Biochemist: The target is an RNA-binding protein from Nitrososphaerota, or possibly one domain of it.

Target sequence: MKNAGSIMHIAGSGRAIIRLKAALPEGQVLYDSKGTKVARVMELIGPVSGPMASAALLTNNTKKSAGSDVFTKDGPAGGRR

Starting nanobody: QVQLVESGGGSVQAGGSLRLSCAASGSTFSTHVMAWFRQAPGKGREGVAVIVGVPVSFDAVKGRFTISQDNAKNTLYLQMNSLKPEDTAMYYCAAVSKSNGFIRFSRPESYQYWGQGTQVTVSS

A model of the two together, with the target as the first chain:
């Protein structure tokens, strides 16, 4: 898994606001360090120099997730079915 | 001050490919985020792709369309592969200043400058 950034906070809407290392497409699933799905990118936002994601949470235990790293699955093949 | 002119639209069979171009004035690429949008009849403008450090395609076209730019030619491109009838729309080049501290990259209301559009028609 590749580190994609970190959760900055949970917005009032319930969305996770994630600081990204690089822009990600909408629909991208994000994982915790254990490989558990934690969020899905819903919208790419922020300044160009520091892009962020507004992400839907995929887990109920994210209230203490601020500062947590999020990950994408590897790699060039990414090929799941 | 920013001028954008799209070209390369046309008619193509489903499964085909097209490459759209957007000629931009002067130093636009160094100071602006560049994106492609589209608008099908009776619908609002929908984000297609944007360059934010790296190329990003939005959900409806993920895996099929690729945005790129050639800074030496001041030209933005959209490579459209595996075209479907649902891709039939007017395609627009758009720009917003990089100095904007908060941009919703897929939202047309975030963009300041627009071309006149180029029509793409995909027949089955």
């Amino acid at each position: 898994m590749k580190n994609a950034g970190s959760i900055m906070h949970i917005a009032g809407s319930g969305r996770a606001i994630i600081r990204l290392k690089a822009a990600l497409p909408e629909g991208q699933v994000l994982y915790d360090s254990k490989g558990t799905k934690v969020a899905r990118v819903m919208e790419l936002i922020g300044p160009v120099s520091g892009p962020m994601a507004s992400a839907a949470l995929l887990t109920n235990n994210t209230k203490k997730s601020a500062g947590s790293d999020v990950f994408t699955k590897d790699g060039p093949a990414g090929g799941r079915r | 001050q920013v001028q954008l002119v799209e070209s390369g639209g046309g008619s193509v069979q489903a499964g085909g490919s097209l490459r759209l171009s957007c000629a931009a004035s002067g130093s636009t690429f160094s100071t602006h985020v560049m994106a492609w949008f589209r608008q099908a009849p009776g619908k609002g403008r929908e984000g297609v792709a944007v360059i934010v450090g790296v190329p990003v395609s939005f959900d409806a076209v993920k895996g099929r369309f690729t945005i790129s730019q050639d800074n030496a030619k001041n030209t933005l491109y959209l490579q459209m592969n595996s075209l479907k009838p649902e891709d039939t729309a007017m395609y627009y080049c758009a720009a917003v200043s990089k100095s904007n501290g908060f941009i919703r990259f897929s939202r047309p209301e975030s963009y300041q400058y627009w071309g006149q559009g180029t029509q793409v028609t995909v027949s089955s």

Nothing here is measured; every structure and every effect on binding is a computed prediction.

What is your best estimate of whether the binder mutation F105Y strengthens, weakens or preserves binding?

Structural biologist: It strengthens it, by this prediction. In CDR3, Phe105 lies against the target's Leu44, Ile45, Gly46 and Val48, with a backbone hydrogen bond to Leu44. Tyrosine keeps most of that and adds hydrogen bonds to the backbone of Gly46 and Val48. Its hydroxyl probably more than repays the packing on Val48 lost here and at the binder's Val33. This becomes the template, the best design so far, on which the next step builds.

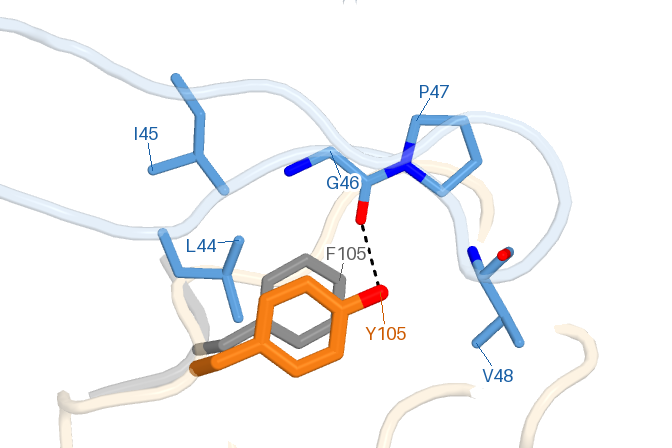
F105Y beside target residues Leu44 to Val48, with the old side chain gray, the new one orange and the target blue. Throughout, dashed lines are the polar contacts of just the one model drawn; only those that persist from model to model count as bonds in the text.

Biochemist: Would the F58Y variant be a stronger or a weaker candidate?

Structural biologist: Weaker, the prediction suggests. Either ring at this CDR2 position rests on the target's Glu26, and the hydroxyl finds no partner. The binder's Tyr105 gains a hydrogen bond to the backbone of target Pro47, but its Val56 leaves target Leu44, which may cost more. The template keeps Phe58.

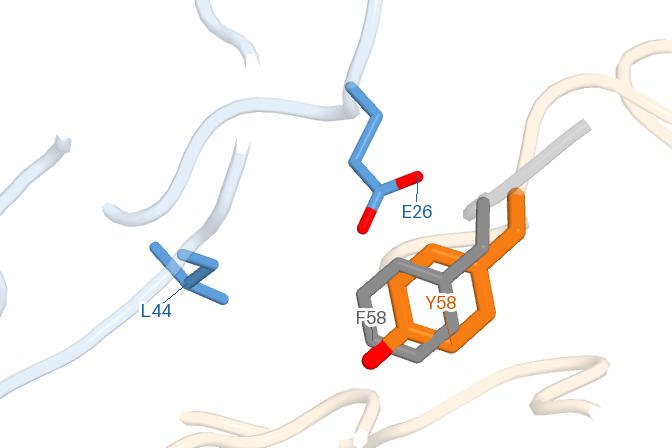
F58Y with the target's Glu26 and Leu44.

Biochemist: What happens to binding if we go with R104P?

Structural biologist: Predicted binding gets much weaker. Arg104 in CDR3 forms a salt bridge with the target's Glu43 and leans on Ile45, whereas the proline variant cannot be placed reliably. Proline removes that side chain's reach and restricts the backbone, perhaps disturbing how its neighbors pair with the target.

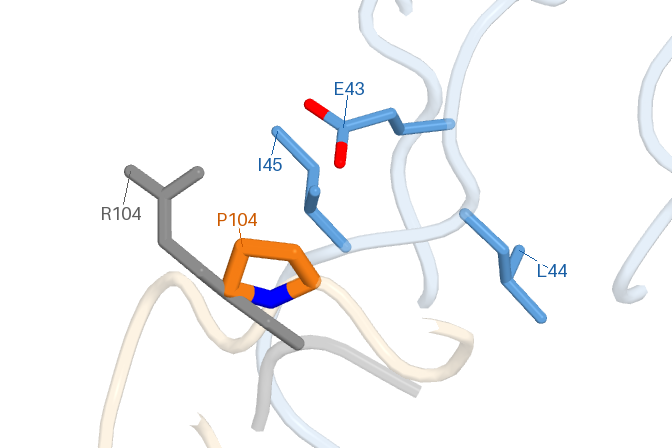
R104P with the target's Glu43, Leu44 and Ile45.

Biochemist: Does I103N give stronger binding than the template?

Structural biologist: No, modelled binding weakens. This CDR3 residue keeps its backbone hydrogen bond to the target's Gly46, and the binder's Val33 even regains target Val48, so the contacts don't explain the loss. Isoleucine may support the loop's shape better.

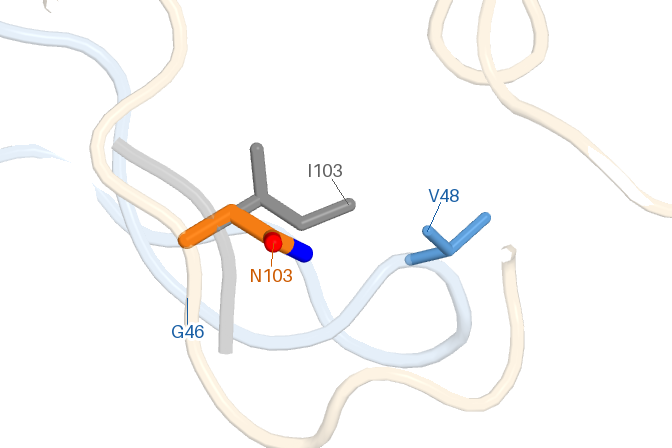
I103N with the target's Gly46 and Val48.

Biochemist: In your view, is E109D a gain or a loss?

Structural biologist: Neither; it is predicted to be a wash. Both acids at this CDR3 position lack a lasting contact with the target, so shortening the side chain while keeping its charge probably changes little. Glu109 stays.

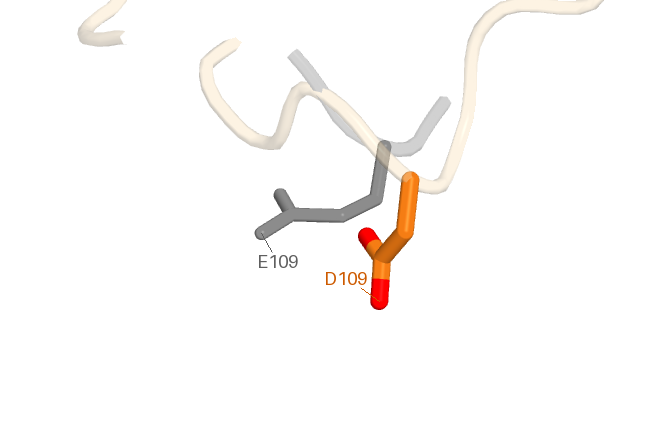
E109D, with no target residue near enough to draw.

Biochemist: Do you expect V56I to strengthen, weaken or preserve binding?

Structural biologist: To preserve it, by this estimate. Val56 in CDR2 sits against the target's Ala23, Leu24, Pro25 and Leu44. Isoleucine loses Leu44 but holds the rest, and a similar branched side chain seems acceptable on this nonpolar patch. The template retains valine.

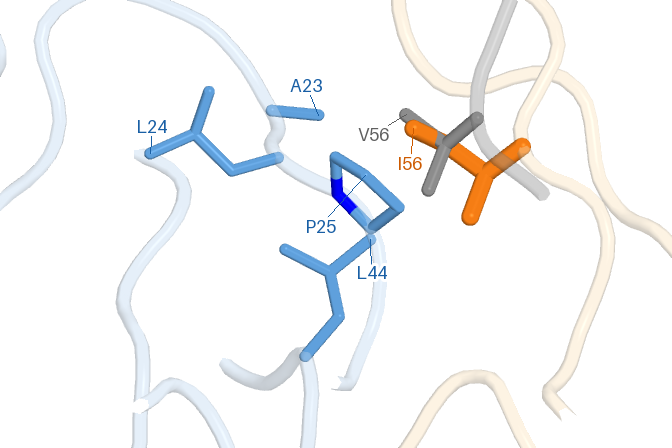
V56I with the target's Ala23, Leu24, Pro25 and Leu44.

Biochemist: Would G53K+N100G+F102D make a stronger or a weaker candidate?

Structural biologist: Far weaker, as modelled. In CDR2, Lys53 reaches the target's Val48 where glycine had no stable contact, and the binder's Val52 meets it too. In CDR3, Gly100 gives up a faint touch on target Pro47. Phe102 covers the target's Ile45, Gly46 and Met52, while aspartate keeps only Gly46. Putting a charge beside that greasy surface is a plausible cause, though the mutations aren't separated here.

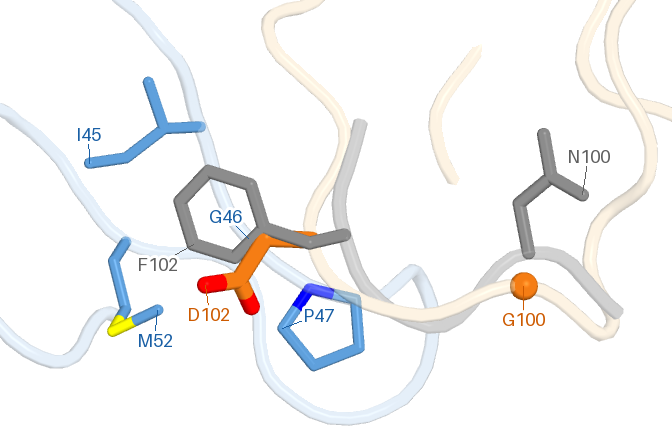
F102D and N100G with the target's Ile45, Gly46, Pro47 and Met52.

Biochemist: What does I51W do to binding?

Structural biologist: It lowers predicted binding. Neither residue at this CDR2 position steadily engages the target, yet the binder's Val56 loses its packing on target Ala23, and Tyr105 its packing on target Gly46. The bulky ring may be nudging the binding loops out of place.

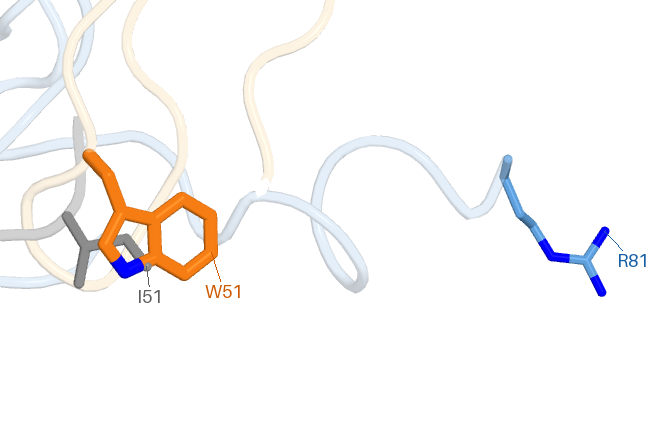
I51W with the target's Arg81.

Biochemist: Does V52I+P55E+Y105V bind more strongly than the template?

Structural biologist: No, computed binding weakens sharply. In the template, CDR2's Val52 contacts target Ala23, Pro55 grazes target Arg81, and Tyr105 grips the target stretch from Leu44 to Val48. The variant has no dependable bound arrangement to compare. I suspect the loss of tyrosine's ring and hydroxyl, but the other mutations may contribute.

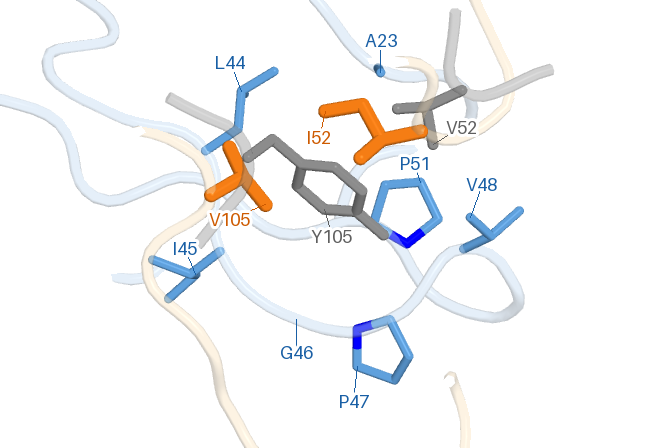
Y105V and V52I with the target's Ala23, Leu44 to Val48, and Pro51.

Biochemist: Is Y105I on its own a gain or a loss?

Structural biologist: A large predicted loss. Tyrosine packs along the target's Leu44 to Gly46 and hydrogen-bonds to the backbone there, while with isoleucine the binder's placement becomes uncertain. Being hydrophobic is apparently not enough. With phenylalanine workable and tyrosine better, this site seems to want a flat ring, ideally with a polar tip.

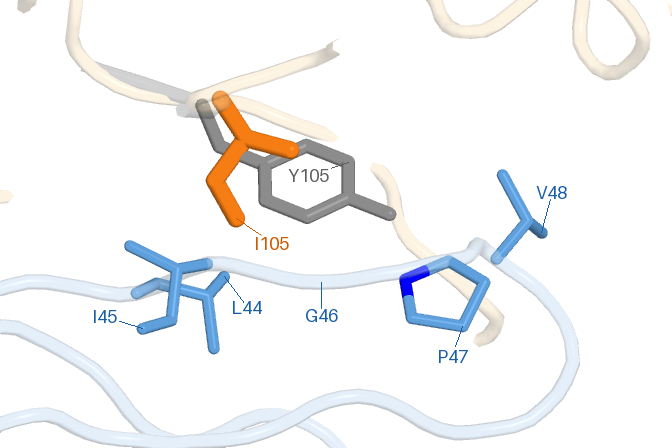
The Y105I variant overlaid on the template's pose, with target residues Leu44 to Val48.

Biochemist: What is your estimate for G101V: stronger, weaker or preserved?

Structural biologist: Preserved, by the prediction. Glycine and valine at this CDR3 position both just skim the target's Gly46 and Pro47. There seems to be room for a side chain but little for it to hold, and Gly101 stays.

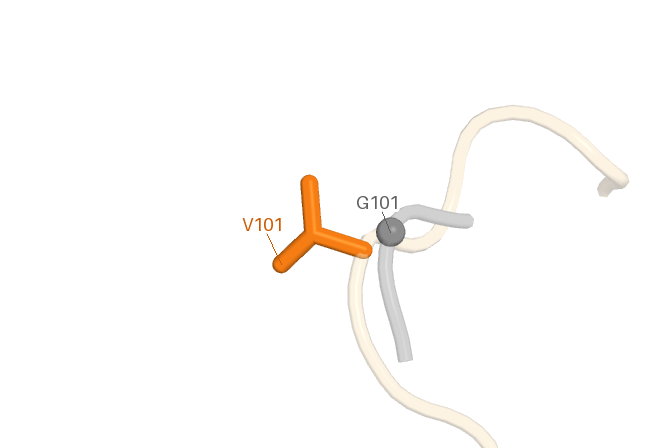
G101V, with no target residue close enough to show.

Biochemist: Would G53N+D59S+R104W be a stronger or a weaker candidate?

Structural biologist: Stronger, the prediction suggests. Where Gly53 had no lasting contact, Asn53 hydrogen-bonds to the backbone of the target's Lys21 and Ala23 and rests against Pro51; an amide is well suited to exposed loop backbone. The binder's Val54 also settles on target Ala22. Ser59 brushes target Glu26, where aspartate made no steady contact. Trp104 keeps arginine's packing on target Ile45 but gives up the salt bridge to Glu43.

Asn53 has the most visible new contacts, but no mutation can take the credit alone. All three enter the template.

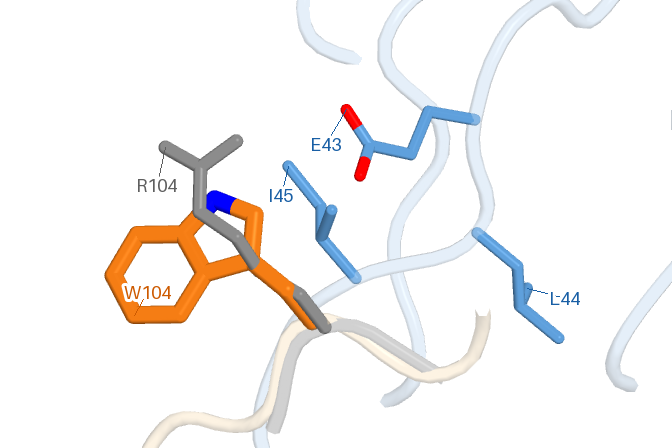
R104W with the target's Glu43, Leu44 and Ile45.

Biochemist: What happens if we go with F58Y on this template?

Structural biologist: Predicted binding improves. Phe58 contacts only the target's Glu26, while Tyr58 also covers Pro25. The binder's Ser59 now hydrogen-bonds to Glu26, and its framework Lys62 to target Gln28, although its Ser106 lets go of Glu26. The same mutation hurt earlier, so its value depends on context; perhaps replacing Asp59 lets this segment approach the acidic Glu26. Tyr58 is carried forward.

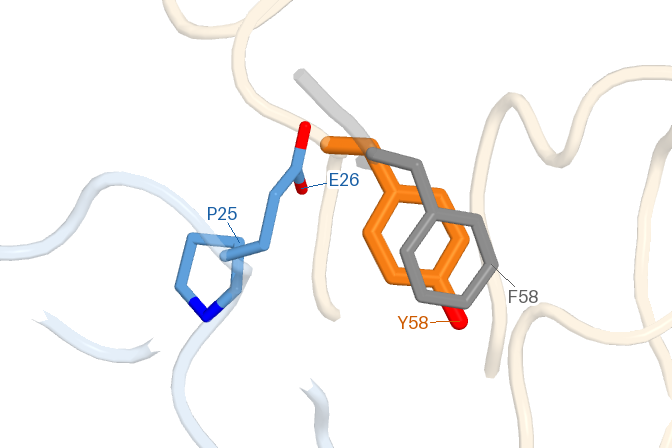
F58Y with the target's Pro25 and Glu26.

Biochemist: Does S57Y bring stronger binding than the new template?

Structural biologist: No, it is expected to be much weaker. Serine and tyrosine at this CDR2 position both merely graze the target's Pro25. Nearby, however, the binder's Asn53 loses target Lys21 and Pro51, and its Val54 loses target Ala22. The large ring probably reshapes the loop.

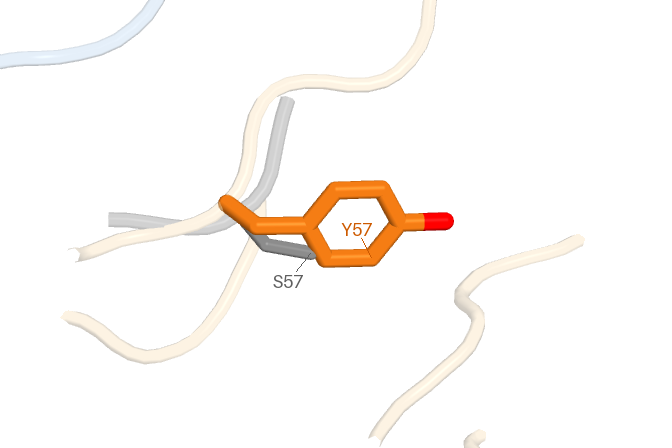
S57Y, with no target residue within drawing range.

Biochemist: Would you call V56M a gain or a loss?

Structural biologist: A heavy loss, as computed. Methionine keeps valine's contacts with the target's Ala23, Pro25 and Leu44 and adds Leu24. The binder's Trp104 and Ser106 pick up target Glu43, and its Val52 trades target Val48 for Leu44. But Asn53 again parts from target Lys21 and Pro51. The longer chain may shift CDR2, with the added contacts failing to compensate.

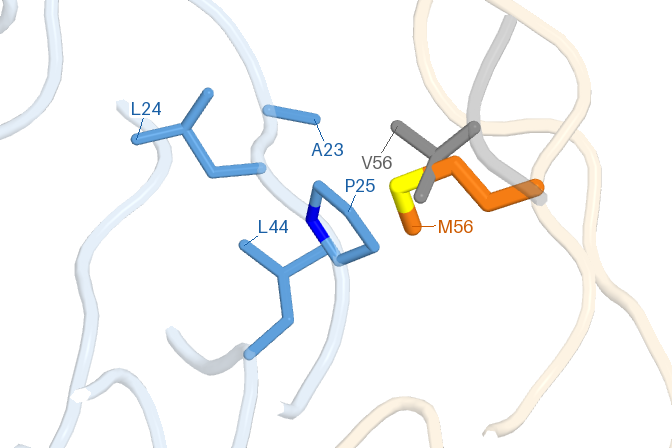
V56M with the target's Ala23, Leu24, Pro25 and Leu44.

Biochemist: By your estimate, does S57T strengthen, weaken or preserve binding?

Structural biologist: It greatly weakens it, in the prediction. Threonine skims the target's Pro25 just as serine does, but the binder's Tyr58 comes off Pro25 and Glu26, and its Asn53 off target Pro51. Since both an extra methyl and a whole ring do harm, this position probably needs to stay small to seat its neighbors.

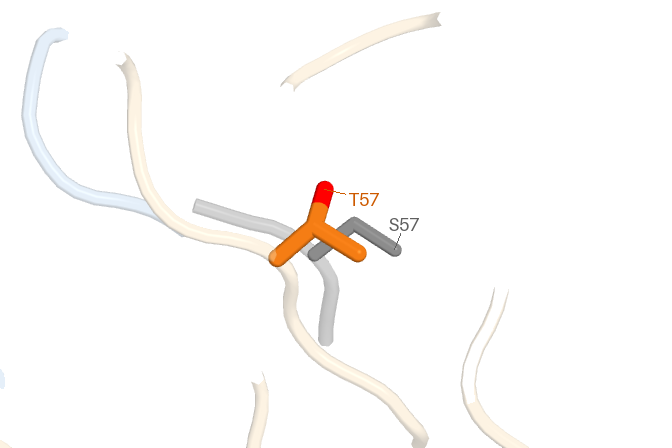
S57T, with no target residue near enough to appear.

Biochemist: Is the F102N variant a stronger or a weaker candidate?

Structural biologist: Weaker, as modelled. Phenylalanine spans the target's Ile45, Gly46 and Met52, whereas asparagine hardly reaches Gly46. The binder's Tyr58 also loses target Pro25, and its Lys62 target Gln28. New packing by Val52 on target Pro51 and Trp104 on target Glu43 doesn't make up the difference. As the step containing F102D hinted, this patch seems to prefer a large nonpolar partner.

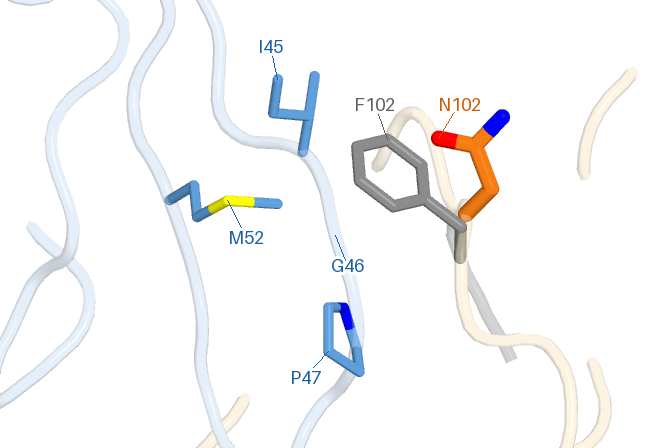
F102N with the target's Ile45, Gly46, Pro47 and Met52.

Biochemist: What happens to binding with N53P+S59D+W104R?

Structural biologist: It is predicted to fall steeply. Pro53 has no amide side chain and loses asparagine's hold on the target's Lys21, Ala23 and Pro51. Asp59 only grazes target Glu26 and Gly27, without serine's hydrogen bonds, possibly because like charges repel. The binder's Val52 leaves target Val48, and its Val54 leaves target Ala22 and Ala23. Arg104 restores the salt bridge to target Glu43 and still lies on Ile45, but that apparently cannot offset the losses in CDR2.

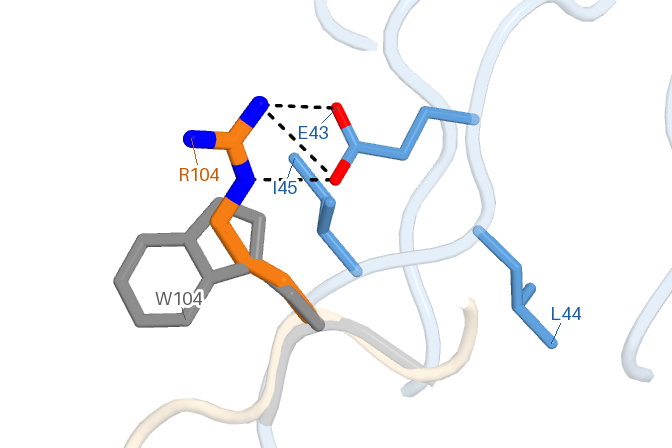
W104R with the target's Glu43, Leu44 and Ile45.

Biochemist: Does G101A give stronger binding than the template?

Structural biologist: No; predicted binding roughly matches it. Glycine lightly touches the target's Gly46 and Pro47, and alanine only Pro47. The binder's Val52 gains target Pro51 while its Tyr58 loses target Pro25, which may even out. Gly101 stays.

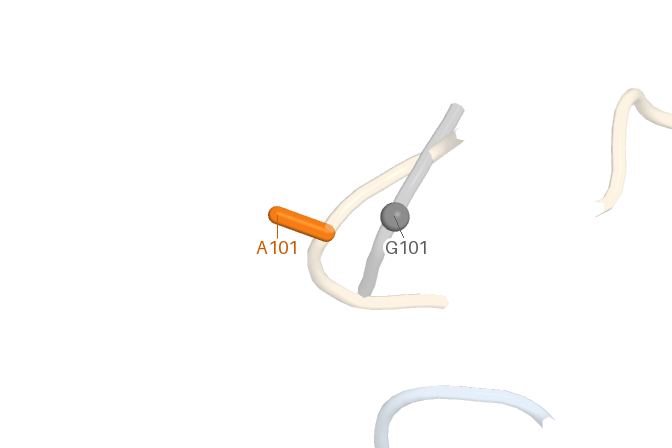
G101A, with no target residue close enough to draw.

Biochemist: Which design comes out best overall?

Structural biologist: The one carrying G53N+F58Y+D59S+R104W+F105Y. It is predicted to bind far better than the starting nanobody, and its interface is modelled with confidence.

Final sequence: QVQLVESGGGSVQAGGSLRLSCAASGSTFSTHVMAWFRQAPGKGREGVAVIVNVPVSYSAVKGRFTISQDNAKNTLYLQMNSLKPEDTAMYYCAAVSKSNGFIWYSRPESYQYWGQGTQVTVSS

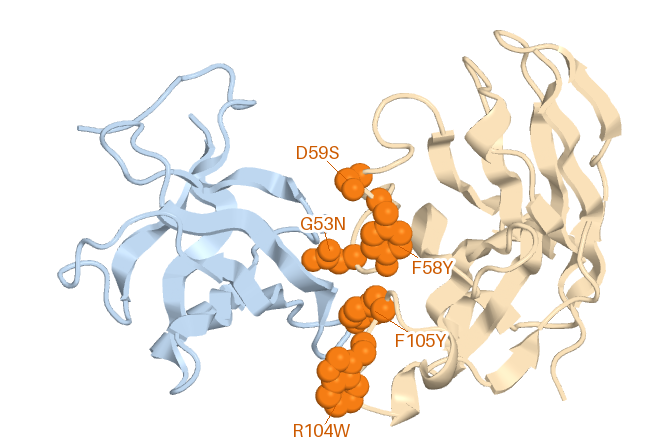
The whole final complex, with the target pale blue, the binder pale orange and the side chains that differ from the start as orange spheres.

Biochemist: So what does this target want from a binder?

Structural biologist: The predictions favor hydrogen bonds to its exposed backbone, surrounded by nonpolar packing. In CDR3, that means tyrosine at 105 along the target's Leu44 to Val48, a large nonpolar residue such as Phe102 over target Ile45 and Met52, and isoleucine at 103, whose backbone pairs with target Gly46. Trp104 lies on Ile45, and a salt bridge from that position seems dispensable; in the final design, the binder's Arg107 pairs with target Glu43.

In CDR2, they favor Asn53 against the backbone of the target's Lys21 and Ala23, a compact branched residue at 56, and serine at 57. Neutral Ser59 and Tyr58 suit the target's Pro25 and Glu26, though that tyrosine helps only after Asn53, Ser59 and Trp104 arrive as a group.

They disfavor aliphatic replacements at binder position 105, proline at 104, small polar residues at 102 or 103, a long chain at 56, and added bulk at 51 or 57, where residues with little contact of their own appear to position the loops. The mutations tried at 101 and 109 make little difference to predicted binding.